Bacterial Rieske (2Fe-2S) protein and an antibody Fv: worked questions on single swaps

Target, Rieske (2Fe-2S) protein from Bacteria (possibly one domain of it): MVNSQYQREFGTWIIRLQDGRFFAMESRCTHLGCTPSWMESQKKFKCPCHGSGYYITGLNFEGPAPRPMDRFKISIAEDGQLQVDKTIKYPGIPGRESNEVYPQSLLKA
Starting binder, an antibody Fv with heavy chain HC and light chain LC, each numbered sequentially: VH: EVQLLESGGGLVQPGGSLRLSCAASGFDFDLYVMSWVRQAPGKGLEWVSAIEVDGINTYYADSVKGRFTISRDNSKNTLYLQMNSLRAEDTAVYYCAKRVGPLDYWGQGTLVTVSS VL: DIQMTQSPSSLSASVGDRVTITCRASQSIETNLNWYQQKPGKAPKLLIYAVNYLQSGVPSRFSGSGSGTDFTLTISSLQPEDFATYYCQQSYSGLRLTFGQGTKVEIK

Co-folded model of the target and the binder:
């Protein structure tokens, strides 16, 4: 599930994987900084500027984007709410799944 | 470990049909675009087709468009290629491959021979 | 479609030689260029992705360079196991992929 509630003001998607794990992802194409759209039926992010495509994990698989989209640190606050720290960024590494490279970017709920 | 196992190749006459299968294991099959790539004997690699994770959006090389149909069954972790109206130039080893930008894992291939 | 042209189509080299293979795209693909190695009777194997990133398990004697339209694969000191055919491949144009025609590296 891709939650776009915070995309416009905070540039952030909150994503829940089928196994229940969460992560926060910067809604910024790694090519030239346009804002991709989540295409629910196709299960991909698609950038309108130059056609970069990304899996739900942020891994780029088509078009000119050079690397996966970046993630922010996510945690559970003392009150039980999800907390995103945009000062801690996990930059996407070309050709690598960020679930693998940055297991700390994932939150088990 | 990632495994891709193709099957369904064989000898067929021009105009005939074959259905190739690729059984996948060792990764979350339903999260990745899958592709078919072929190689005629003594020749280079030719991309044939790709299918998105939804099983609906499909793409074909011009040389096979209208004759080949790619499909997937995510519940069975299986990729398919239905090949109709086969021609001699379709003779090749057909590889199943997983896409992460590049094609990071390939099957061992299944041979299709189209000959009268 | 984006056409990928490799040069040379074949070469002969000795163990220990530095080998250079070039790949040219018909239009800019920026850094969306991958290299594969194929030995006879085997499936291709991903070698380098995104121009210069080595796939896991690939020896450091392999390197890649370039951007835009001109790309190079280099083997700094050729080993016996490196005699194979090498393919470049663009991943820029949506889900449509194109391969170069291949470069066969043979023992002299």
């Amino acid at each position: 599930m891709v939650n776009s509630q915070y995309q416009r003001e905070f540039g952030t998607w909150i994503i829940r994987l089928q196994d229940g794990r969460f992560f926060a992802m910067e809604s910024r194409c790694t090519h030239l900084g346009c804002t991709p759209s989540w295409m629910e039926s196709q299960k991909k992010f698609k950038c309108p500027c130059h056609g970069s495509g990304y899996y739900i994990t942020g891994l780029n698989f088509e078009g000119p984007a050079p690397r996966p989209m970046d993630r922010f640190k996510i945690s559970i606050a003392e009150d039980g709410q999800l907390q995103v720290d945009k000062t801690i960024k996990y930059p996407g590494i070309p050709g690598r799944e960020s679930n693998e490279v940055y297991p700390q970017s994932l939150l088990k709920a | 470990e990632v495994q891709l196992l193709e099957s369904g190749g064989g000898l067929v006459q021009p105009g005939g049909s074959l259905r190739l299968s690729c059984a996948a294991s060792g990764f979350d099959f339903d999260l990745y675009v899958m592709s078919w790539v072929r190689q005629a004997p003594g020749k280079g690699l030719e991309w044939v087709s790709a299918i998105e994770v939804d099983g609906i959006n499909t793409y074909y090389a011009d040389s096979v468009k209208g004759r080949f149909t790619i499909s997937r069954d995510n519940s069975k972790n299986t990729l398919y290629l239905q090949m109709n109206s086969l021609r001699a130039e379709d003779t090749a080893v057909y590889y199943c491959a997983k896409r992460v930008g590049p094609l990071d894992y390939w099957g061992q291939g299944t041979l299709v021979t189209v000959s009268s | 479609d984006i056409q990928m042209t490799q040069s040379p189509s074949s070469l002969s080299a000795s163990v220990g030689d530095r080998v250079t293979i070039t790949c040219r795209a018909s239009q800019s693909i920026e850094t969306n260029l991958n290299w594969y190695q194929q030995k006879p009777g085997k499936a291709p194997k991903l070698l380098i992705y995104a121009v210069n990133y080595l796939q896991s398990g690939v020896p450091s004697r392999f390197s890649g360079s370039g951007s835009g339209t001109d790309f190079t694969l280099t083997i700094s000191s050729l080993q016996p196991e490196d005699f194979a055919t090498y393919y470049c491949q663009q991943s820029y144009s949506g889900l449509r992929l194109t391969f170069g025609q291949g470069t066969k590296v043979e023992i002299k």
All structures here are computed models, and whether a swap strengthens, weakens or preserves binding was likewise judged by computation, not measured.

The starting design is the first running best. LC Thr31, in CDR-L1, makes only slight contact with target Pro66. The swap is T31S in LC. Relative to the running best, is the T31S mutant predicted to be a tighter or a looser binder of the target?

Result: Looser, by a large predicted margin, so the swap is dropped. The model finds no dependable placement for the mutant, and Ser31 has no contact that can be trusted. Serine is slightly smaller than threonine, but so small a change on so light a contact does not explain the size of the drop.

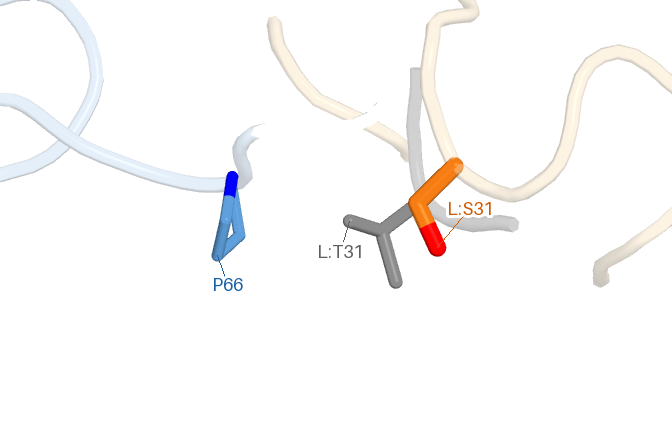
LC T31S, with the old side chain in gray, the new one in orange and target residue Pro66 in blue. In every panel, a dashed line is a polar contact in that particular model; the text follows the consensus of the predictions, so the two can differ.

LC Tyr49 is a framework residue. Its side chain hydrogen-bonds to the backbone of target Pro94 and packs against Pro94 and Gly95. The swap is Y49D in LC. What is Y49D predicted to do to affinity for the target?

Result: Reduces it, and the predicted loss is large. The running best stays as it was. No reliable docked arrangement emerges, so Asp49 cannot be assigned any contacts. A likely reason is that a small, charged side chain is a poor replacement for a large aromatic one beside proline and glycine.

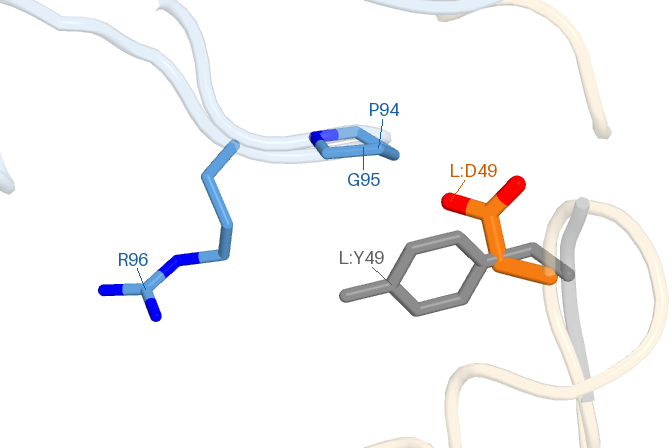
LC Y49D laid onto the earlier design's pose, with target residues Pro94, Gly95 and Arg96.

HC Val33, in CDR-H1, packs on target Tyr55 and Phe61, and its backbone hydrogen-bonds to Tyr55. The swap is V33L in HC. Which direction is affinity for the target predicted to move with V33L?

Result: Downward, a plain predicted loss, and Val33 is kept. Leu33 retains the backbone hydrogen bond and the packing on Tyr55 but no longer packs on Phe61. Elsewhere, LC Asn32 stops packing on target Pro64, while LC Tyr92 now packs on Gly63. Leucine is just as nonpolar as valine, so its larger size may be what fits less well.

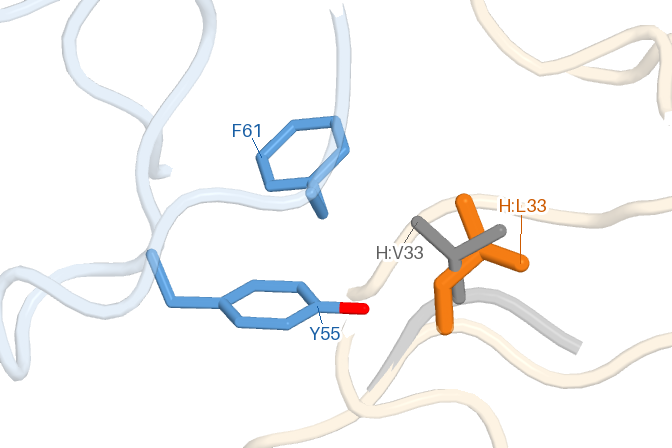
HC V33L, with target residues Tyr55 and Phe61.

LC Gly94, in CDR-L3, lies close to target Glu62 and Gly63 with only light contact. The swap is G94Y in LC. Would the G94Y mutant be predicted to be a stronger or a weaker candidate for binding the target?

Result: Weaker, it seems, with a large predicted drop; glycine remains in the running best. The modelled complex is too uncertain to give Tyr94 any contacts. Glycine has no side chain, so a bulky tyrosine probably crowds a place where the two chains already sit close.

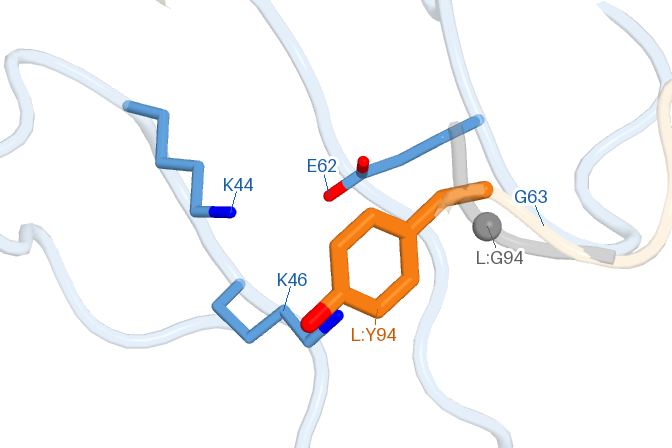
LC G94Y, with target residues Lys44, Lys46, Glu62 and Gly63.

LC Asn32, in CDR-L1, packs on target Pro64. The swap is N32D in LC, which is nearly the same size but adds a negative charge. Is N32D predicted to raise, lower or preserve binding to the target?

Result: Lowers it, again by a large predicted margin, and the swap is not kept. The model cannot settle where this mutant sits on the target. Since size hardly changes, the added charge beside a nonpolar proline is the likelier problem.

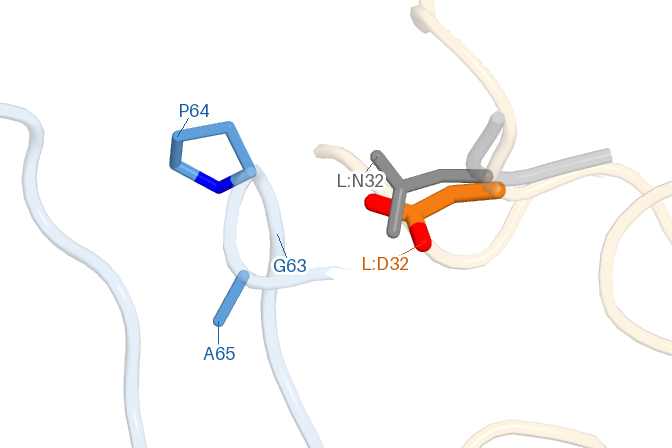
LC N32D, with target residues Gly63, Pro64 and Ala65.

LC Tyr92, in CDR-L3, packs on target Pro64 and shares a backbone-to-backbone hydrogen bond with Gly63. The swap is Y92F in LC, which keeps the ring and removes the hydroxyl. What is predicted to happen to affinity for the target when Y92F is introduced?

Result: Affinity falls far in the prediction, and Tyr92 stays. No trustworthy pose is left in which to read contacts for Phe92. The hydroxyl is the only group lost, so it presumably matters, yet the running best shows it making no direct bond to the target. Its role remains unexplained.

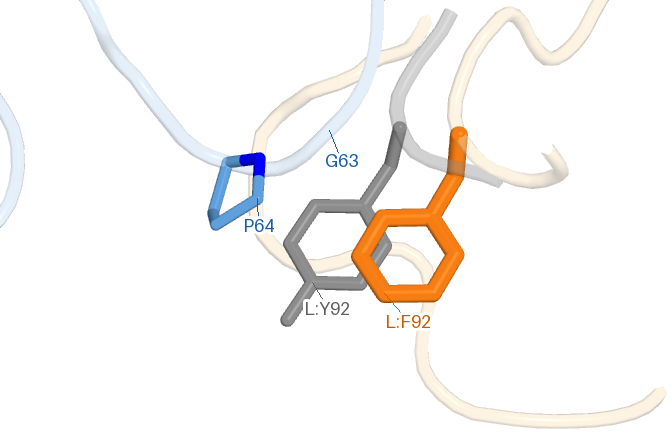
LC Y92F, with target residues Gly63 and Pro64.

HC Leu31, in CDR-H1, just grazes target Tyr55. The swap is L31I in HC, between two nonpolar side chains of equal size but different branching. Relative to the running best, is the L31I mutant predicted to bind the target more tightly or more loosely?

Result: Tighter, a plain predicted gain. The swap is carried forward, and this mutant becomes the running best. Ile31 now packs on target Ile56. Nearby, HC Glu52 gains a hydrogen bond to Gln42 while losing its packing on Lys44. Contact between two nonpolar side chains, Ile31 and Ile56, plausibly accounts for some of the gain.

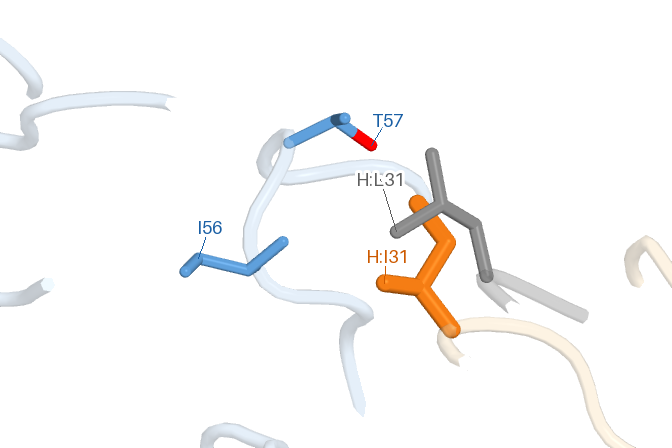
HC L31I, with target residues Ile56 and Thr57.

LC Ser91, in CDR-L3, lies near target Phe61, Glu62 and Gly63 but touches them only lightly. The swap is S91L in LC, from small and polar to larger and nonpolar. What is S91L predicted to do to affinity for the target?

Result: Leaves it about where it was, by prediction, so the running best does not change. Leu91 forms a backbone-to-backbone hydrogen bond with Gly63. That bond does not use the side chain, which may be why the change of side chain matters so little.

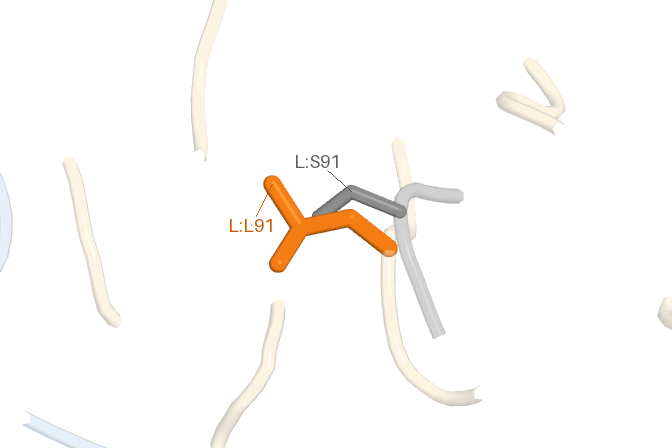
LC S91L, with no target residue close enough to be drawn.

HC Gly101, in CDR-H3, sits against target Asn60 and Phe61 with slight contact. The swap is G101D in HC. Which way is affinity for the target predicted to move with G101D?

Result: Downward, and a long way in the prediction; Gly101 is retained. The mutant has no well-defined position on the target. Aspartate brings both bulk and negative charge to a spot that had neither, and either could be responsible.

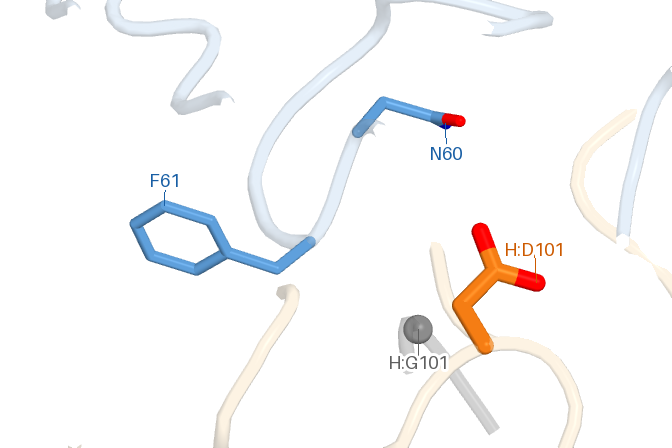
HC G101D, with target residues Asn60 and Phe61.

LC Tyr92 comes up again, still packing on target Pro64 and bonded backbone to backbone with Gly63. This time the swap is Y92N in LC, which removes the aromatic ring altogether. Would the Y92N mutant be a stronger or a weaker predicted binder?

Result: Weaker, it seems, by a large predicted margin, and the swap is discarded. As with phenylalanine here, the docked arrangement is not dependable. Asparagine is polar but small and lacks a ring; phenylalanine has the ring but no hydroxyl. Tyrosine's combination of the two may be what this position needs.

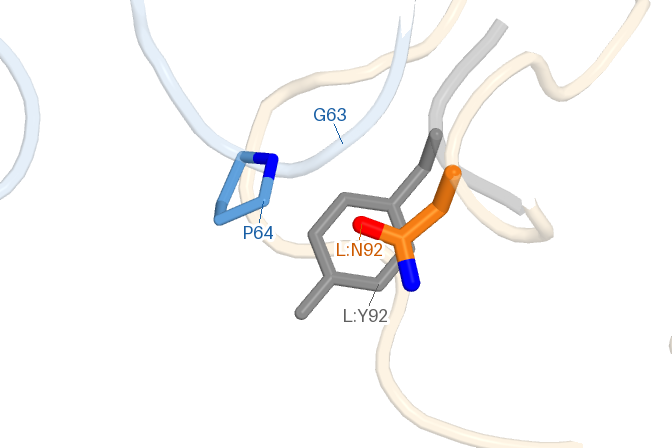
LC Y92N, with target residues Gly63 and Pro64.

HC Tyr32, in CDR-H1, packs on target Tyr55 and Glu97 and hydrogen-bonds to Glu97. The swap is Y32H in HC. Is Y32H predicted to raise, lower or preserve binding to the target?

Result: Lowers it, with a large predicted loss, so Tyr32 is kept. No contact of His32 can be read with any assurance. Histidine is aromatic and polar too, but smaller, and may not cover Tyr55 while also reaching Glu97.

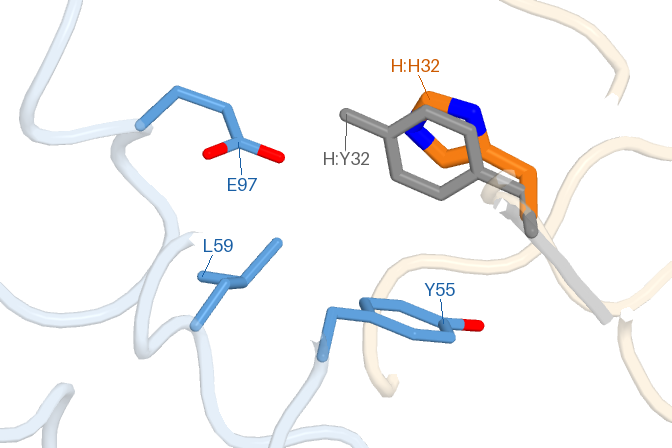
HC Y32H laid onto the earlier design's pose, with target residues Tyr55, Leu59 and Glu97.

LC Ala50, in CDR-L2, makes marginal contact with target Pro94. The swap is A50P in LC. What is predicted to happen to affinity for the target when A50P is introduced?

Result: Affinity holds roughly steady in the prediction, and alanine remains in the running best. Pro50 does pack on Pro94. LC Asn32 also gains a hydrogen bond to the backbone of Pro64, and LC Tyr49 one to Asn60, while LC Tyr92 loses its backbone bond with Gly63. These gains and losses may roughly cancel.

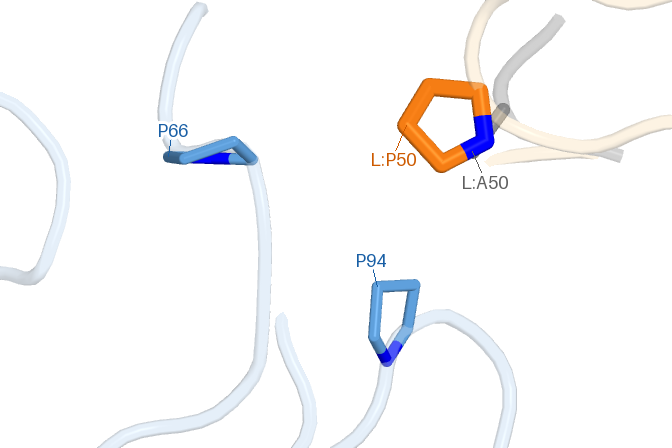
LC A50P, with target residues Pro66 and Pro94.

HC Asp54, in CDR-H2, lightly touches target Ser41 and Gln42. The swap is D54E in HC, which keeps the negative charge on a longer side chain. Relative to the running best, is the D54E mutant predicted to be a tighter or a looser binder?

Result: Looser, by a wide predicted margin, and the swap goes no further. Glu54 packs on target Lys43, but HC Glu52 loses its hydrogen bond to Gln42. With charge unchanged, the extra length is the likely cause, perhaps by disturbing Glu52.

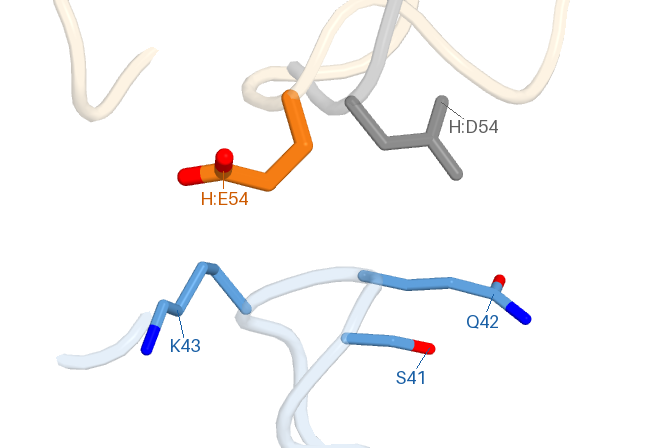
HC D54E, with target residues Ser41, Gln42 and Lys43.

LC Tyr49 returns, its side chain hydrogen-bonded to the backbone of target Pro94 and packed on Pro94 and Gly95. The swap is now Y49I in LC, giving up the ring and the hydroxyl for a smaller, nonpolar side chain. What is Y49I predicted to do to affinity for the target?

Result: Raises it, with a large predicted gain. The swap joins L31I in the new running best. Ile49 still packs on Pro94 and Gly95, without the hydrogen bond. In HC, Arg99 now packs on target Tyr55 and Leu59 but loses its hydrogen bonds to Tyr55 and the backbone of Phe61, and the backbone bond to Tyr55 passes from Val33 to Val100. A nonpolar side chain suits proline, which fits the failure of aspartate here, but the contacts do not fully explain so large a gain.

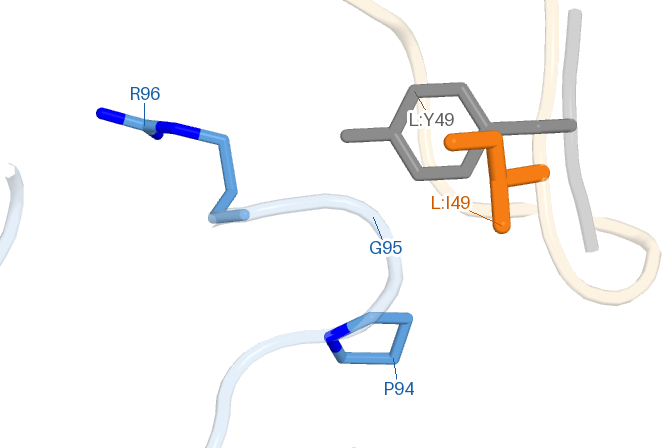
LC Y49I, with target residues Pro94, Gly95 and Arg96.

HC Tyr32, packed on target Tyr55 and hydrogen-bonded to Glu97, is tested once more. The swap is Y32I in HC. Which direction is affinity for the target predicted to take with Y32I?

Result: Downward, by a large predicted amount, and tyrosine stays. Ile32 keeps no steady contact with the target. HC Arg99 forms a salt bridge with Glu97, but HC Glu52 loses its hydrogen bond to Gln42. Isoleucine has neither an aromatic ring nor a side chain able to hydrogen-bond, so it probably cannot do either of tyrosine's jobs.

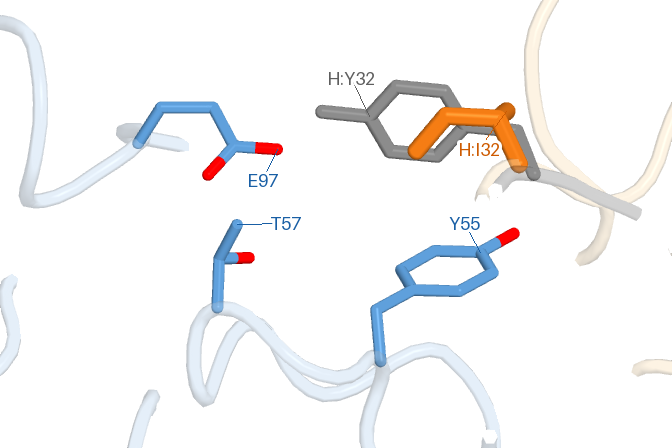
HC Y32I, with target residues Tyr55, Thr57 and Glu97.

HC Glu52, in CDR-H2, forms a salt bridge with target Lys44, hydrogen-bonds to Gln42 and packs on both. The swap is E52D in HC, which keeps the charge on a shorter side chain. Would the E52D mutant be a stronger or a weaker predicted candidate for binding the target?

Result: Weaker, it seems, by a large predicted margin, and Glu52 is kept. Asp52 holds the salt bridge with Lys44 but loses the hydrogen bond and the packing. HC Val53 also stops packing on Gln42, while HC Tyr32 now packs on Glu97. The shorter side chain probably cannot serve Lys44 and Gln42 together.

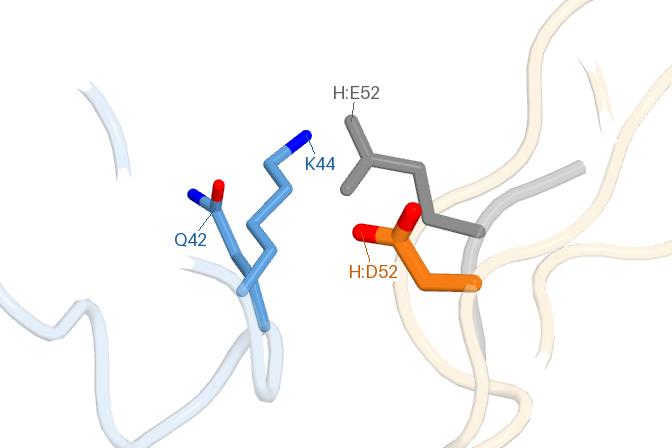
HC E52D, with target residues Gln42 and Lys44.

The overall best is therefore the running best with two swaps, L31I in HC and Y49I in LC, predicted to bind far more tightly than the starting design: VH: EVQLLESGGGLVQPGGSLRLSCAASGFDFDIYVMSWVRQAPGKGLEWVSAIEVDGINTYYADSVKGRFTISRDNSKNTLYLQMNSLRAEDTAVYYCAKRVGPLDYWGQGTLVTVSS VL: DIQMTQSPSSLSASVGDRVTITCRASQSIETNLNWYQQKPGKAPKLLIIAVNYLQSGVPSRFSGSGSGTDFTLTISSLQPEDFATYYCQQSYSGLRLTFGQGTKVEIK

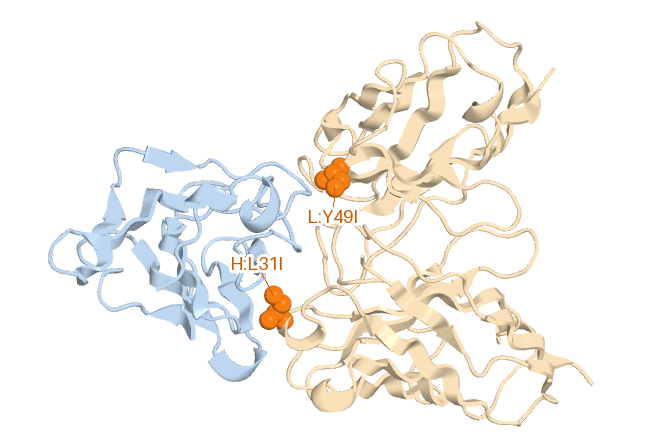
The whole final complex, with the target in pale blue, the binder in pale orange and the side chains that differ from the start as orange spheres.

What does this target want from a binder? On HC, the predictions favor tyrosine at 32, to pack on target Tyr55 and hydrogen-bond to Glu97; histidine and isoleucine both fall far short. They favor isoleucine at 31, beside Ile56, and valine over leucine at 33. Glutamate suits 52, where it reaches Lys44 and Gln42, and aspartate suits 54; exchanging either acid for the other costs a great deal, so length matters as well as charge.

On LC, position 49 favors a nonpolar isoleucine against Pro94 and Gly95, and position 92 favors tyrosine over phenylalanine or asparagine near Gly63 and Pro64. Asparagine at 32 and threonine at 31 are best left alone, though the reason at 31 is unclear. Positions 50 and 91 look tolerant of the one swap tried at each.

The predictions advise against side chains at HC Gly101 and LC Gly94, judging by the one large residue tried at each. They also disfavor new negative charge at HC 101, LC 32 and LC 49, while acids do well facing the target's lysines. Most of these swaps were tried before Y49I was in place, so their effects could differ in the final design.